Antibody variants against an LprI-like protein

The target is a lysozyme inhibitor LprI-like N-terminal domain-containing protein from Sphingomonadaceae, possibly one domain of it: MLLIALLMAAAPMQSQATMNRSAGTSYAQADATMTAQWNRTYAYMKRRDAQDGSRGGGFGYAAALLESQRAWLKFRDTQCVIEGGQYAGGSAQGRTIAGCRTGLTQARTKQLKTMIWYQ

The starting antibody Fv is: VH: EVQLVQSGAEVKKPGASVKVSCKASGYTFTSYDIHWVRQAPGQGLEWIGYILPALGLTTYRRKFQGRVTMTADTSTSTVYMELSSLRSEDTAVYYCARVKDENSLTLVLEYWGQGTLVTVSS VL: DVQVTQSPSSLSASVGDRVTITCRSSQSTELLAGLRPVSWYLHKPGKAPQLLIYEASNRASGVPDRFSGSGSGTDFTLTISSLQPEDFATYYCQQLKGLVITFGQGTKVEIK

Predicted complex (target, then binder):
């Protein structure tokens, strides 16, 4: 008899509390990954400014990047209020917000990585 | 050593403008925000806004939008704050302050100028 | 806009007292990586403000260890474990939301 070892033995039933904890863990990991990429991309833009002779002290890539990240943080948080609002007052609101933040944070990490030109 | 040295006290009439300077030294001027904070007599601290000098990027509190202009002169390492249409409520000590870290997302104000008293009186 | 309220507005204390000041905001201001953009400043008349605590719990350079910060969410606390003569001043918390800095109204610590 061929035994099919499905992930069923490793796929426990998830409650609302477990799904909420999993969503929080996924966000924390995406946040840590973006923070690491942010530091790399910021250091790169500082180097670009040091190499750029335009107008007496570099173009201002690092300054522009800093303002872009500050604006993105504001966008992420306001956007995810909107997405969580479809479940307002329910147990799914928190995990919907965390899922939204995770997705936007992962997308921003990719953007920050592509800003290191000619890698 | 980081230093921020501000221009001297000013006396202005209502409706005039004032331009306060903040000369920076001891660090890479273009890499750090300069914030402006004021304190009116008997009042707490009030944040006005900031400039990031590299590109002249500014953010102002909504209350001051349209009346405040911040500029930077990289050749002299000096930031200016101009406040227009002055009223008696604008009487305050005005401080410039630099953020702690150049890549700051938390806008922590570590280094402060000595303050500039602006008095608006008829 | 976020509203930031300190408690108490003033207090009288003696040298050696433990002092606790709270800072409450109308909204949580937590940033990425669990960063809490809350700072505490000391301000004496005729002097510039002085940074004491940043990111809720980190002491600024040269700040004595009798100063500590704590808190999360909307509620933050500055504690002075044993008040010294130089600590009689006004204390301000600062919170950041949407690139806007908001100070609390201040807490004046006076000698009893």
């Amino acid at each position: 008899m061929l035994l099919i070892a499905l992930l069923m033995a490793a796929a426990p039933m998830q409650s609302q509390a477990t799904m909420n904890r999993s969503a929080g863990t996924s966000y924390a990991q995406a946040d840590a990954t973006m923070t690491a990429q942010w530091n790399r991309t910021y250091a790169y833009m500082k180097r670009r400014d040091a190499q750029d002779g335009s107008r007496g002290g570099g173009f201002g890539y690092a300054a522009a990047l800093l303002e872009s990240q500050r604006a993105w943080l504001k966008f992420r948080d306001t956007q995810c209020v909107i997405e969580g609002g479809q479940y307002a007052g329910g147990s799914a609101q928190g995990r919907t917000i965390a899922g939204c933040r995770t997705g936007l944070t992962q997308a921003r990490t990719k953007q920050l990585k592509t800003m290191i030109w000619y890698q | 050593e980081v230093q921020l040295v501000q221009s001297g006290a000013e006396v202005k009439k209502p409706g005039a403008s004032v331009k306060v300077s903040c000369k920076a030294s001891g660090y890479t001027f273009t890499s750090y925000d300069i914030h402006w904070v004021r304190q009116a007599p008997g009042q707490g601290l009030e944040w006005i806004g900031y400039i990031l000098p590299a590109l002249g990027l500014t953010t102002y509190r909504r209350k001051f939008q349209g009346r405040v202009t911040m500029t930077a002169d990289t050749s002299t390492s000096t930031v200016y704050m101009e406040l227009s249409s002055l009223r008696s409520e604008d009487t305050a000590v005005y401080y410039c302050a630099r953020v702690k870290d150049e890549n700051s997302l938390t806008l922590v104000l570590e280094y402060w100028g000595q303050g500039t008293l602006v008095t608006v009186s008829s | 806009d976020v509203q930031v309220t300190q408690s108490p507005s003033s207090l009288s204390a003696s040298v050696g007292d433990r002092v606790t000041i709270t800072c409450r905001s109308s909204q949580s201001t937590e940033l990425l990586a669990g960063l809490r953009p809350v700072s505490w400043y000391l301000h004496k008349p005729g002097k510039a403000p002085q940074l004491l605590i940043y990111e809720a719990s980190n002491r600024a350079s040269g700040v004595p260890d009798r100063f500590s910060g704590s808190g999360s969410g909307t509620d933050f606390t500055l504690t002075i474990s044993s008040l010294q003569p130089e600590d009689f001043a006004t204390y301000y918390c600062q919170q950041l939301k949407g690139l806007v800095i908001t100070f609390g109204q201040g807490t004046k610590v006076e000698i009893k």

The site is mostly helical. The heavy chain (HC) meets target residues Y42, K46, E67 and R70, while the light chain (LC) reaches D31, M34 and L73. Antibody positions always carry HC or LC, and unmarked residues belong to the target. Numbering is sequential along each chain. All structures and binding outcomes here come from computation, and none from measurement. Each variant is built on, and compared with, the best design so far, called the incumbent.

1. The edit is N to I at HC position 103, where asparagine rests against Y42. Predicted affinity falls, and the starting design remains the incumbent. The variant has no reliable modelled pose, but a branched side chain may fit poorly beside the tyrosine ring.

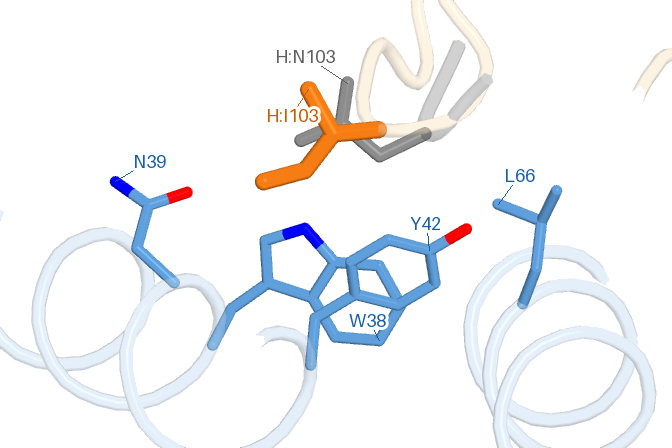
N to I at HC position 103 near W38, Y42 and L66, with the old side chain gray, the new one orange and target residues blue. Dashes in these pictures mark polar contacts in a single prediction; the text counts only contacts that most of the models share.

2. This variant pairs Y to N at HC position 50 with L to Y at LC position 32. The original tyrosine hydrogen-bonds to E67 and R70, and the leucine lies against M34 and L73. Predicted binding is greatly reduced, and neither edit is kept. The new contacts are uncertain. Asparagine may be too short to reach both charged residues, though either edit could be responsible.

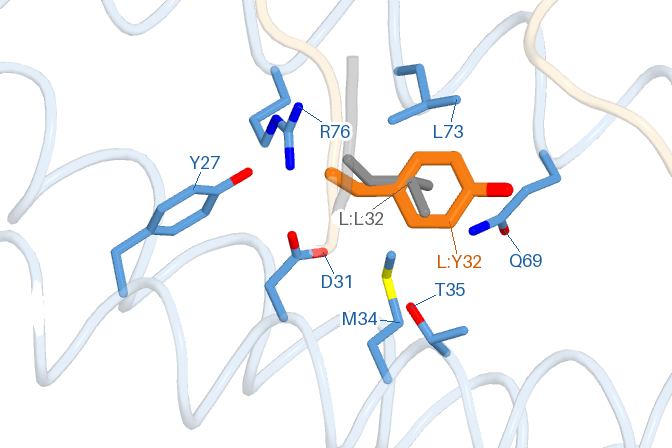
L to Y at LC position 32, with D31, M34 and L73.

3. The edits are D to H at HC position 33 and A to L at HC position 54. The aspartate forms a salt bridge with R70 while sitting near the like-charged E67, and the alanine grazes A63. Predicted affinity falls, so the incumbent stands. No dependable pose emerges. Losing the charge that complements R70 is a plausible cause, as is crowding by leucine.

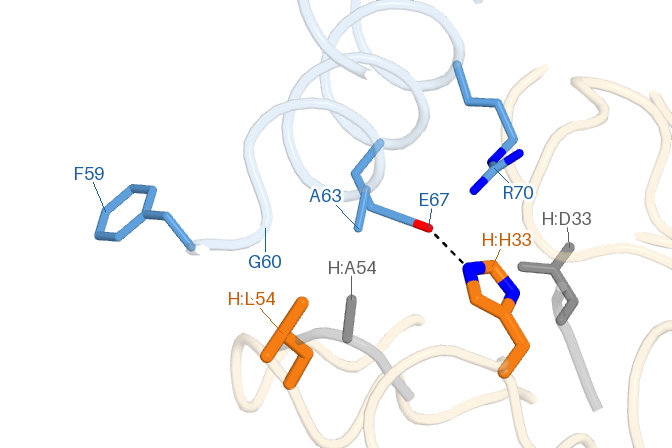
D to H at HC position 33 and A to L at HC position 54, with A63, E67 and R70.

4. The edit is L to S at LC position 99, where leucine presses against R70. Predicted binding is improved, and this variant becomes the incumbent. Serine makes only glancing contact with R70. A small polar residue may suit the surroundings of this arginine, which already has polar partners on the HC.

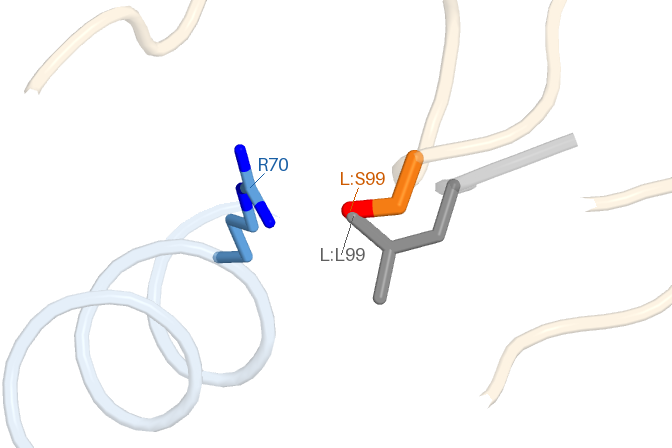
L to S at LC position 99, beside R70.

5. Y to H at HC position 50 accompanies L to I at LC position 31. The tyrosine lies against E67 and R70 and hydrogen-bonds to both, while the leucine skims Y27, D31 and L73. Predicted affinity falls sharply, and the pair is dropped. The complex cannot be modelled with confidence. As in variant 2, loss of the tyrosine's bonds is a likely contributor, but a second edit clouds the inference.

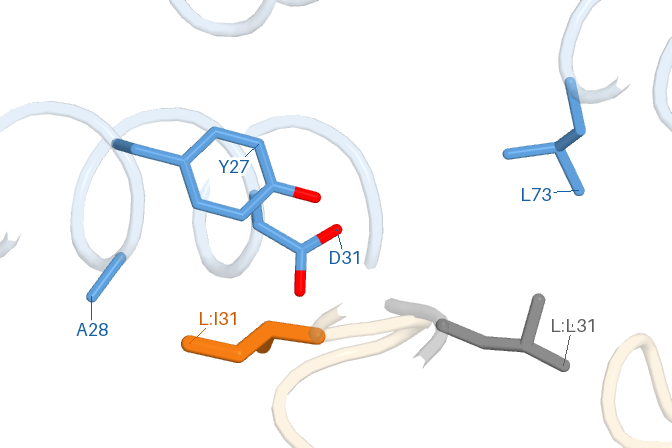
L to I at LC position 31, with Y27, D31 and L73.

6. The variant carries E to I at HC position 102 and L to H at LC position 32. The glutamate forms a salt bridge with K46, rests on Y42 and bonds to it through the backbone. The leucine contacts D31 and M34. Predicted binding is much reduced, leaving the incumbent in place. With no trustworthy pose, the cost of removing a charge pair cannot be separated from that of placing a polar ring near M34.

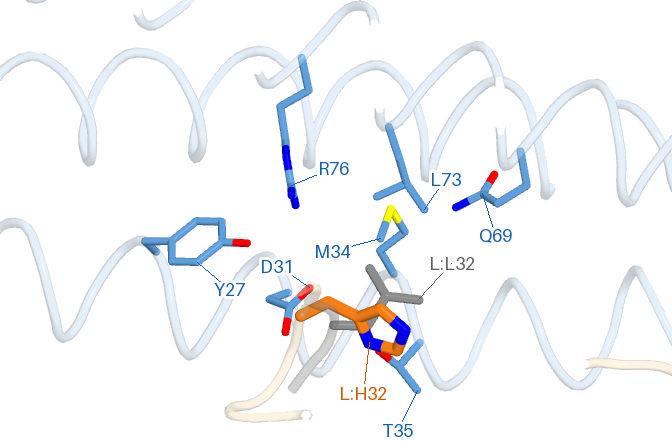
L to H at LC position 32, with D31, M34 and L73.

7. The edits are N to G at HC position 103 and K to L at LC position 97. The asparagine touches Y42, and the lysine sits near the similarly charged R101. Predicted binding is essentially unchanged, and the incumbent stays. Glycine takes over the backbone hydrogen bond to Y42 from HC E102, while leucine finds no steady partner. The edits may each be neutral, or they may cancel.

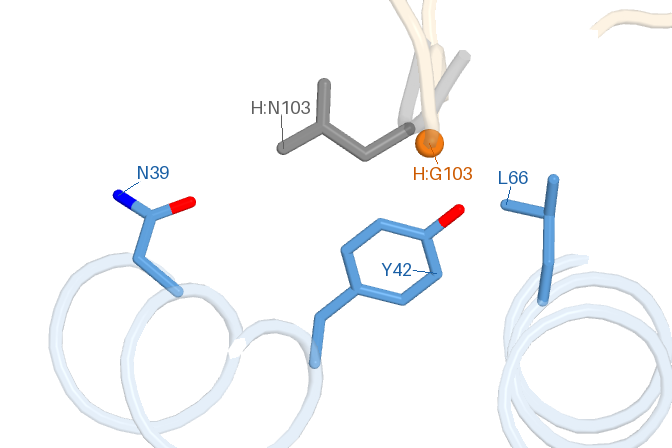
N to G at HC position 103, with N39, Y42 and L66.

8. Here L to S at HC position 57 joins N to G at HC position 103. The old residues lie against E67 and Y42, respectively. Predicted affinity rises, and both edits are carried forward. Serine keeps the E67 contact and adds a hydrogen bond, and the glycine backbone again bonds to Y42. A hydroxyl probably suits the carboxylate better than a hydrocarbon does, although neither edit is tested alone.

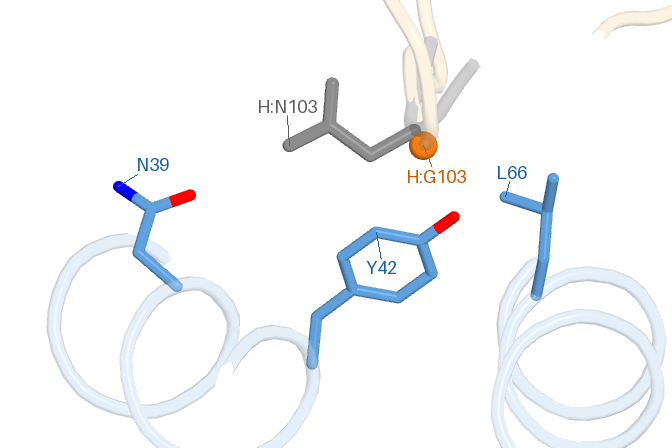
N to G at HC position 103, beside N39, Y42 and L66.

9. The edit is G to V at HC position 103, whose backbone bonds to Y42. Predicted binding is reduced, so glycine stays. Valine leans on Y42, and the backbone bond returns to HC E102, which loses its own packing against the ring. Together with variant 1, this suggests that the loop accommodates β-branched residues poorly here.

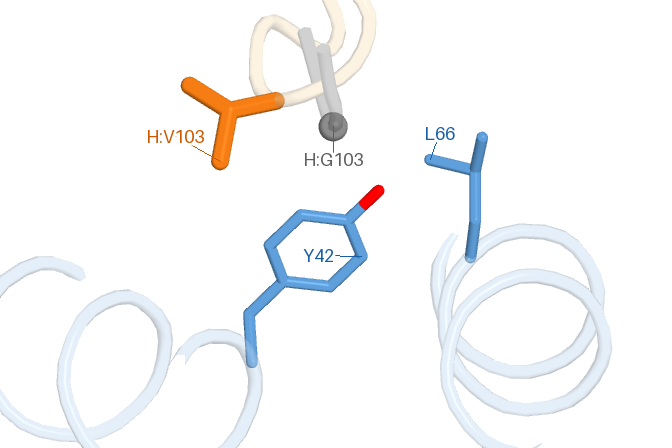
G to V at HC position 103, with Y42 and L66.

10. The edit is R to Y at LC position 36, where arginine has no lasting contact with the target. Predicted affinity rises, giving a new incumbent. Tyrosine has no lasting contact either, so the effect appears indirect, perhaps through resettling of the loop. LC L31 now rests on L73 and moves its backbone hydrogen bond from Y27 to R76. LC L32 regains contact with D31, and LC E30 no longer sits near the like-charged D77.

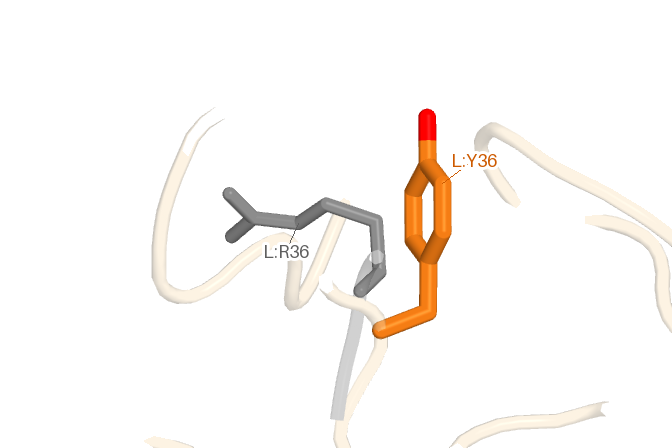
R to Y at LC position 36, with no target residue close enough to draw.

11. This variant combines L to Y at LC position 31 with L to N at LC position 32. The first leucine contacts L73 and bonds to R76 through its backbone, and the second touches D31. Predicted affinity falls steeply, and both leucines are retained. Tyrosine preserves its position's contacts and asparagine adds hydrogen bonds to D31 and R76, so the local contacts do not explain the result. Elsewhere, HC L55 loses A64 and HC L105 trades L73 for L66, which may contribute.

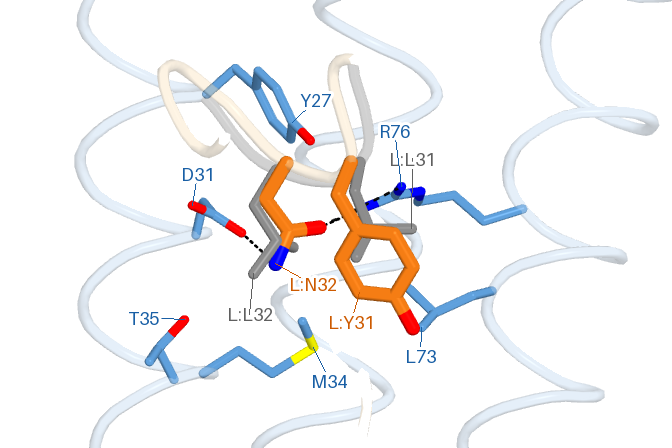
L to Y at LC position 31 and L to N at LC position 32, with D31, L73 and R76.

12. The edit is E to W at LC position 30, where glutamate only brushes Y27, R76 and R101. Predicted binding is reduced, and the edit is discarded. Tryptophan settles against Y27, I97, A98 and R101, but the pose shifts. HC L105 and LC L31 both lose L73, and the latter also loses its bond to R76. The new packing seems to cost more than it supplies.

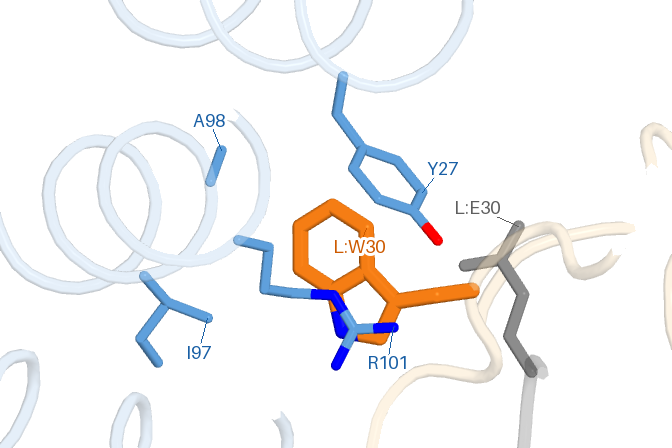
E to W at LC position 30, with Y27, I97, A98 and R101.

13. The edits are L to F at LC position 32 and A to S at LC position 33. The leucine touches D31, while the alanine rests on Y27 and A28 and makes a backbone hydrogen bond to D31. Predicted affinity stays about level, and the incumbent holds. Phenylalanine extends the contact to M34 and L73, and serine keeps alanine's interactions. The pair appears tolerated, with no net benefit from the wider contact.

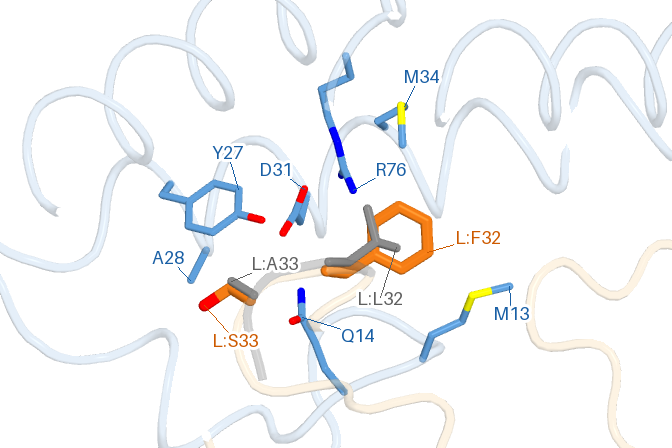
L to F at LC position 32 and A to S at LC position 33 near Y27, A28, D31 and M34, with the old binder laid onto the new pose.

14. L to N at HC position 52 comes with S to Y at HC position 104. The leucine lies against A63 and E67, and the serine backbone bonds to R70. Predicted binding is strongly reduced, and neither edit survives. Asparagine bonds to the A63 backbone, while tyrosine bonds to W38 and lodges among W38, Y42 and L66. The pose shifts and HC S57 loses E67. The added bulk may displace the antibody, though the asparagine could share responsibility.

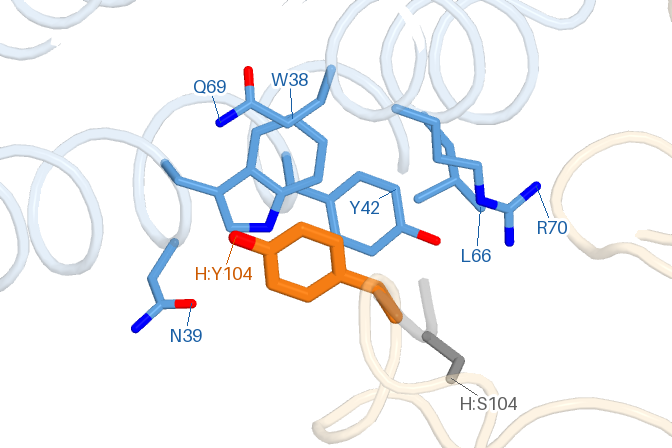
S to Y at HC position 104, with W38, Y42, L66 and R70.

15. The edit is L to W at LC position 31, where leucine meets L73 and its backbone bonds to R76. Predicted affinity falls by a wide margin, and leucine is kept. Tryptophan makes only faint contact with Y27, D31 and R76, and the salt bridge from LC K97 to D77 disappears. The indole is probably too large for the place leucine occupies.

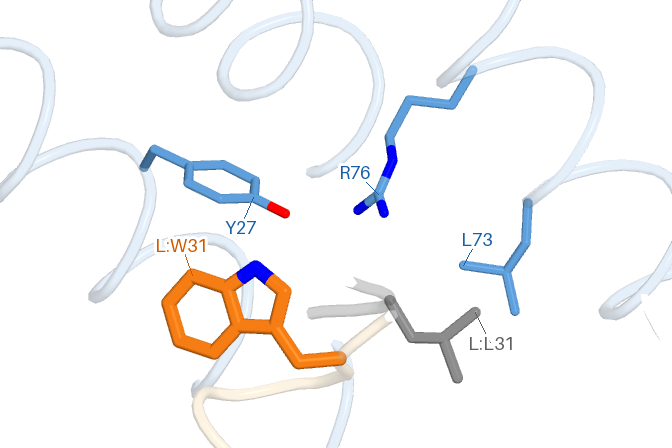
L to W at LC position 31, with Y27, L73 and R76.

The best design overall is variant 10, whose predicted binding is greatly improved over the start and whose interface is modelled with confidence. It carries HC S57, HC G103, LC Y36 and LC S99.

Its sequence is: VH: EVQLVQSGAEVKKPGASVKVSCKASGYTFTSYDIHWVRQAPGQGLEWIGYILPALGSTTYRRKFQGRVTMTADTSTSTVYMELSSLRSEDTAVYYCARVKDEGSLTLVLEYWGQGTLVTVSS VL: DVQVTQSPSSLSASVGDRVTITCRSSQSTELLAGLYPVSWYLHKPGKAPQLLIYEASNRASGVPDRFSGSGSGTDFTLTISSLQPEDFATYYCQQLKGSVITFGQGTKVEIK

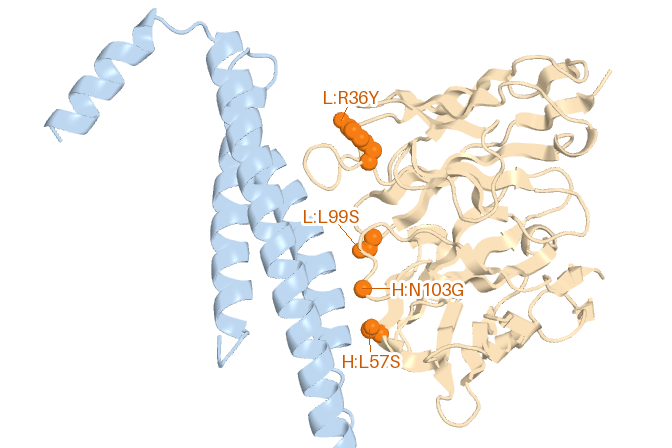
The final complex, with the target pale blue, the binder pale orange and side chains that differ from the start as orange spheres.

The predictions favor a polar network around E67 and R70: an acid at HC 33, tyrosine at HC 50, and small hydroxyl residues at HC 57, HC 104 and LC 99. Leucines at HC 52, HC 55 and HC 105 flank it along the helix. Near Y42 and K46, the favored loop has glutamate at HC 102 and glycine at HC 103. Several of these preferences rest only on modelled contacts or paired edits.

On the LC side, the predictions favor leucine at LC 31 against L73, a hydrophobic residue at LC 32, and a small one at LC 33 whose backbone reaches D31. LC K97 pairs with D77, and tyrosine at LC 36 seems to help indirectly.

They disfavor β-branched residues at HC 103, tryptophan at LC 30 or LC 31, and variants that give up HC Y50 or either HC salt bridge. Added contacts do not reliably raise predicted affinity, especially when existing ones are lost in exchange.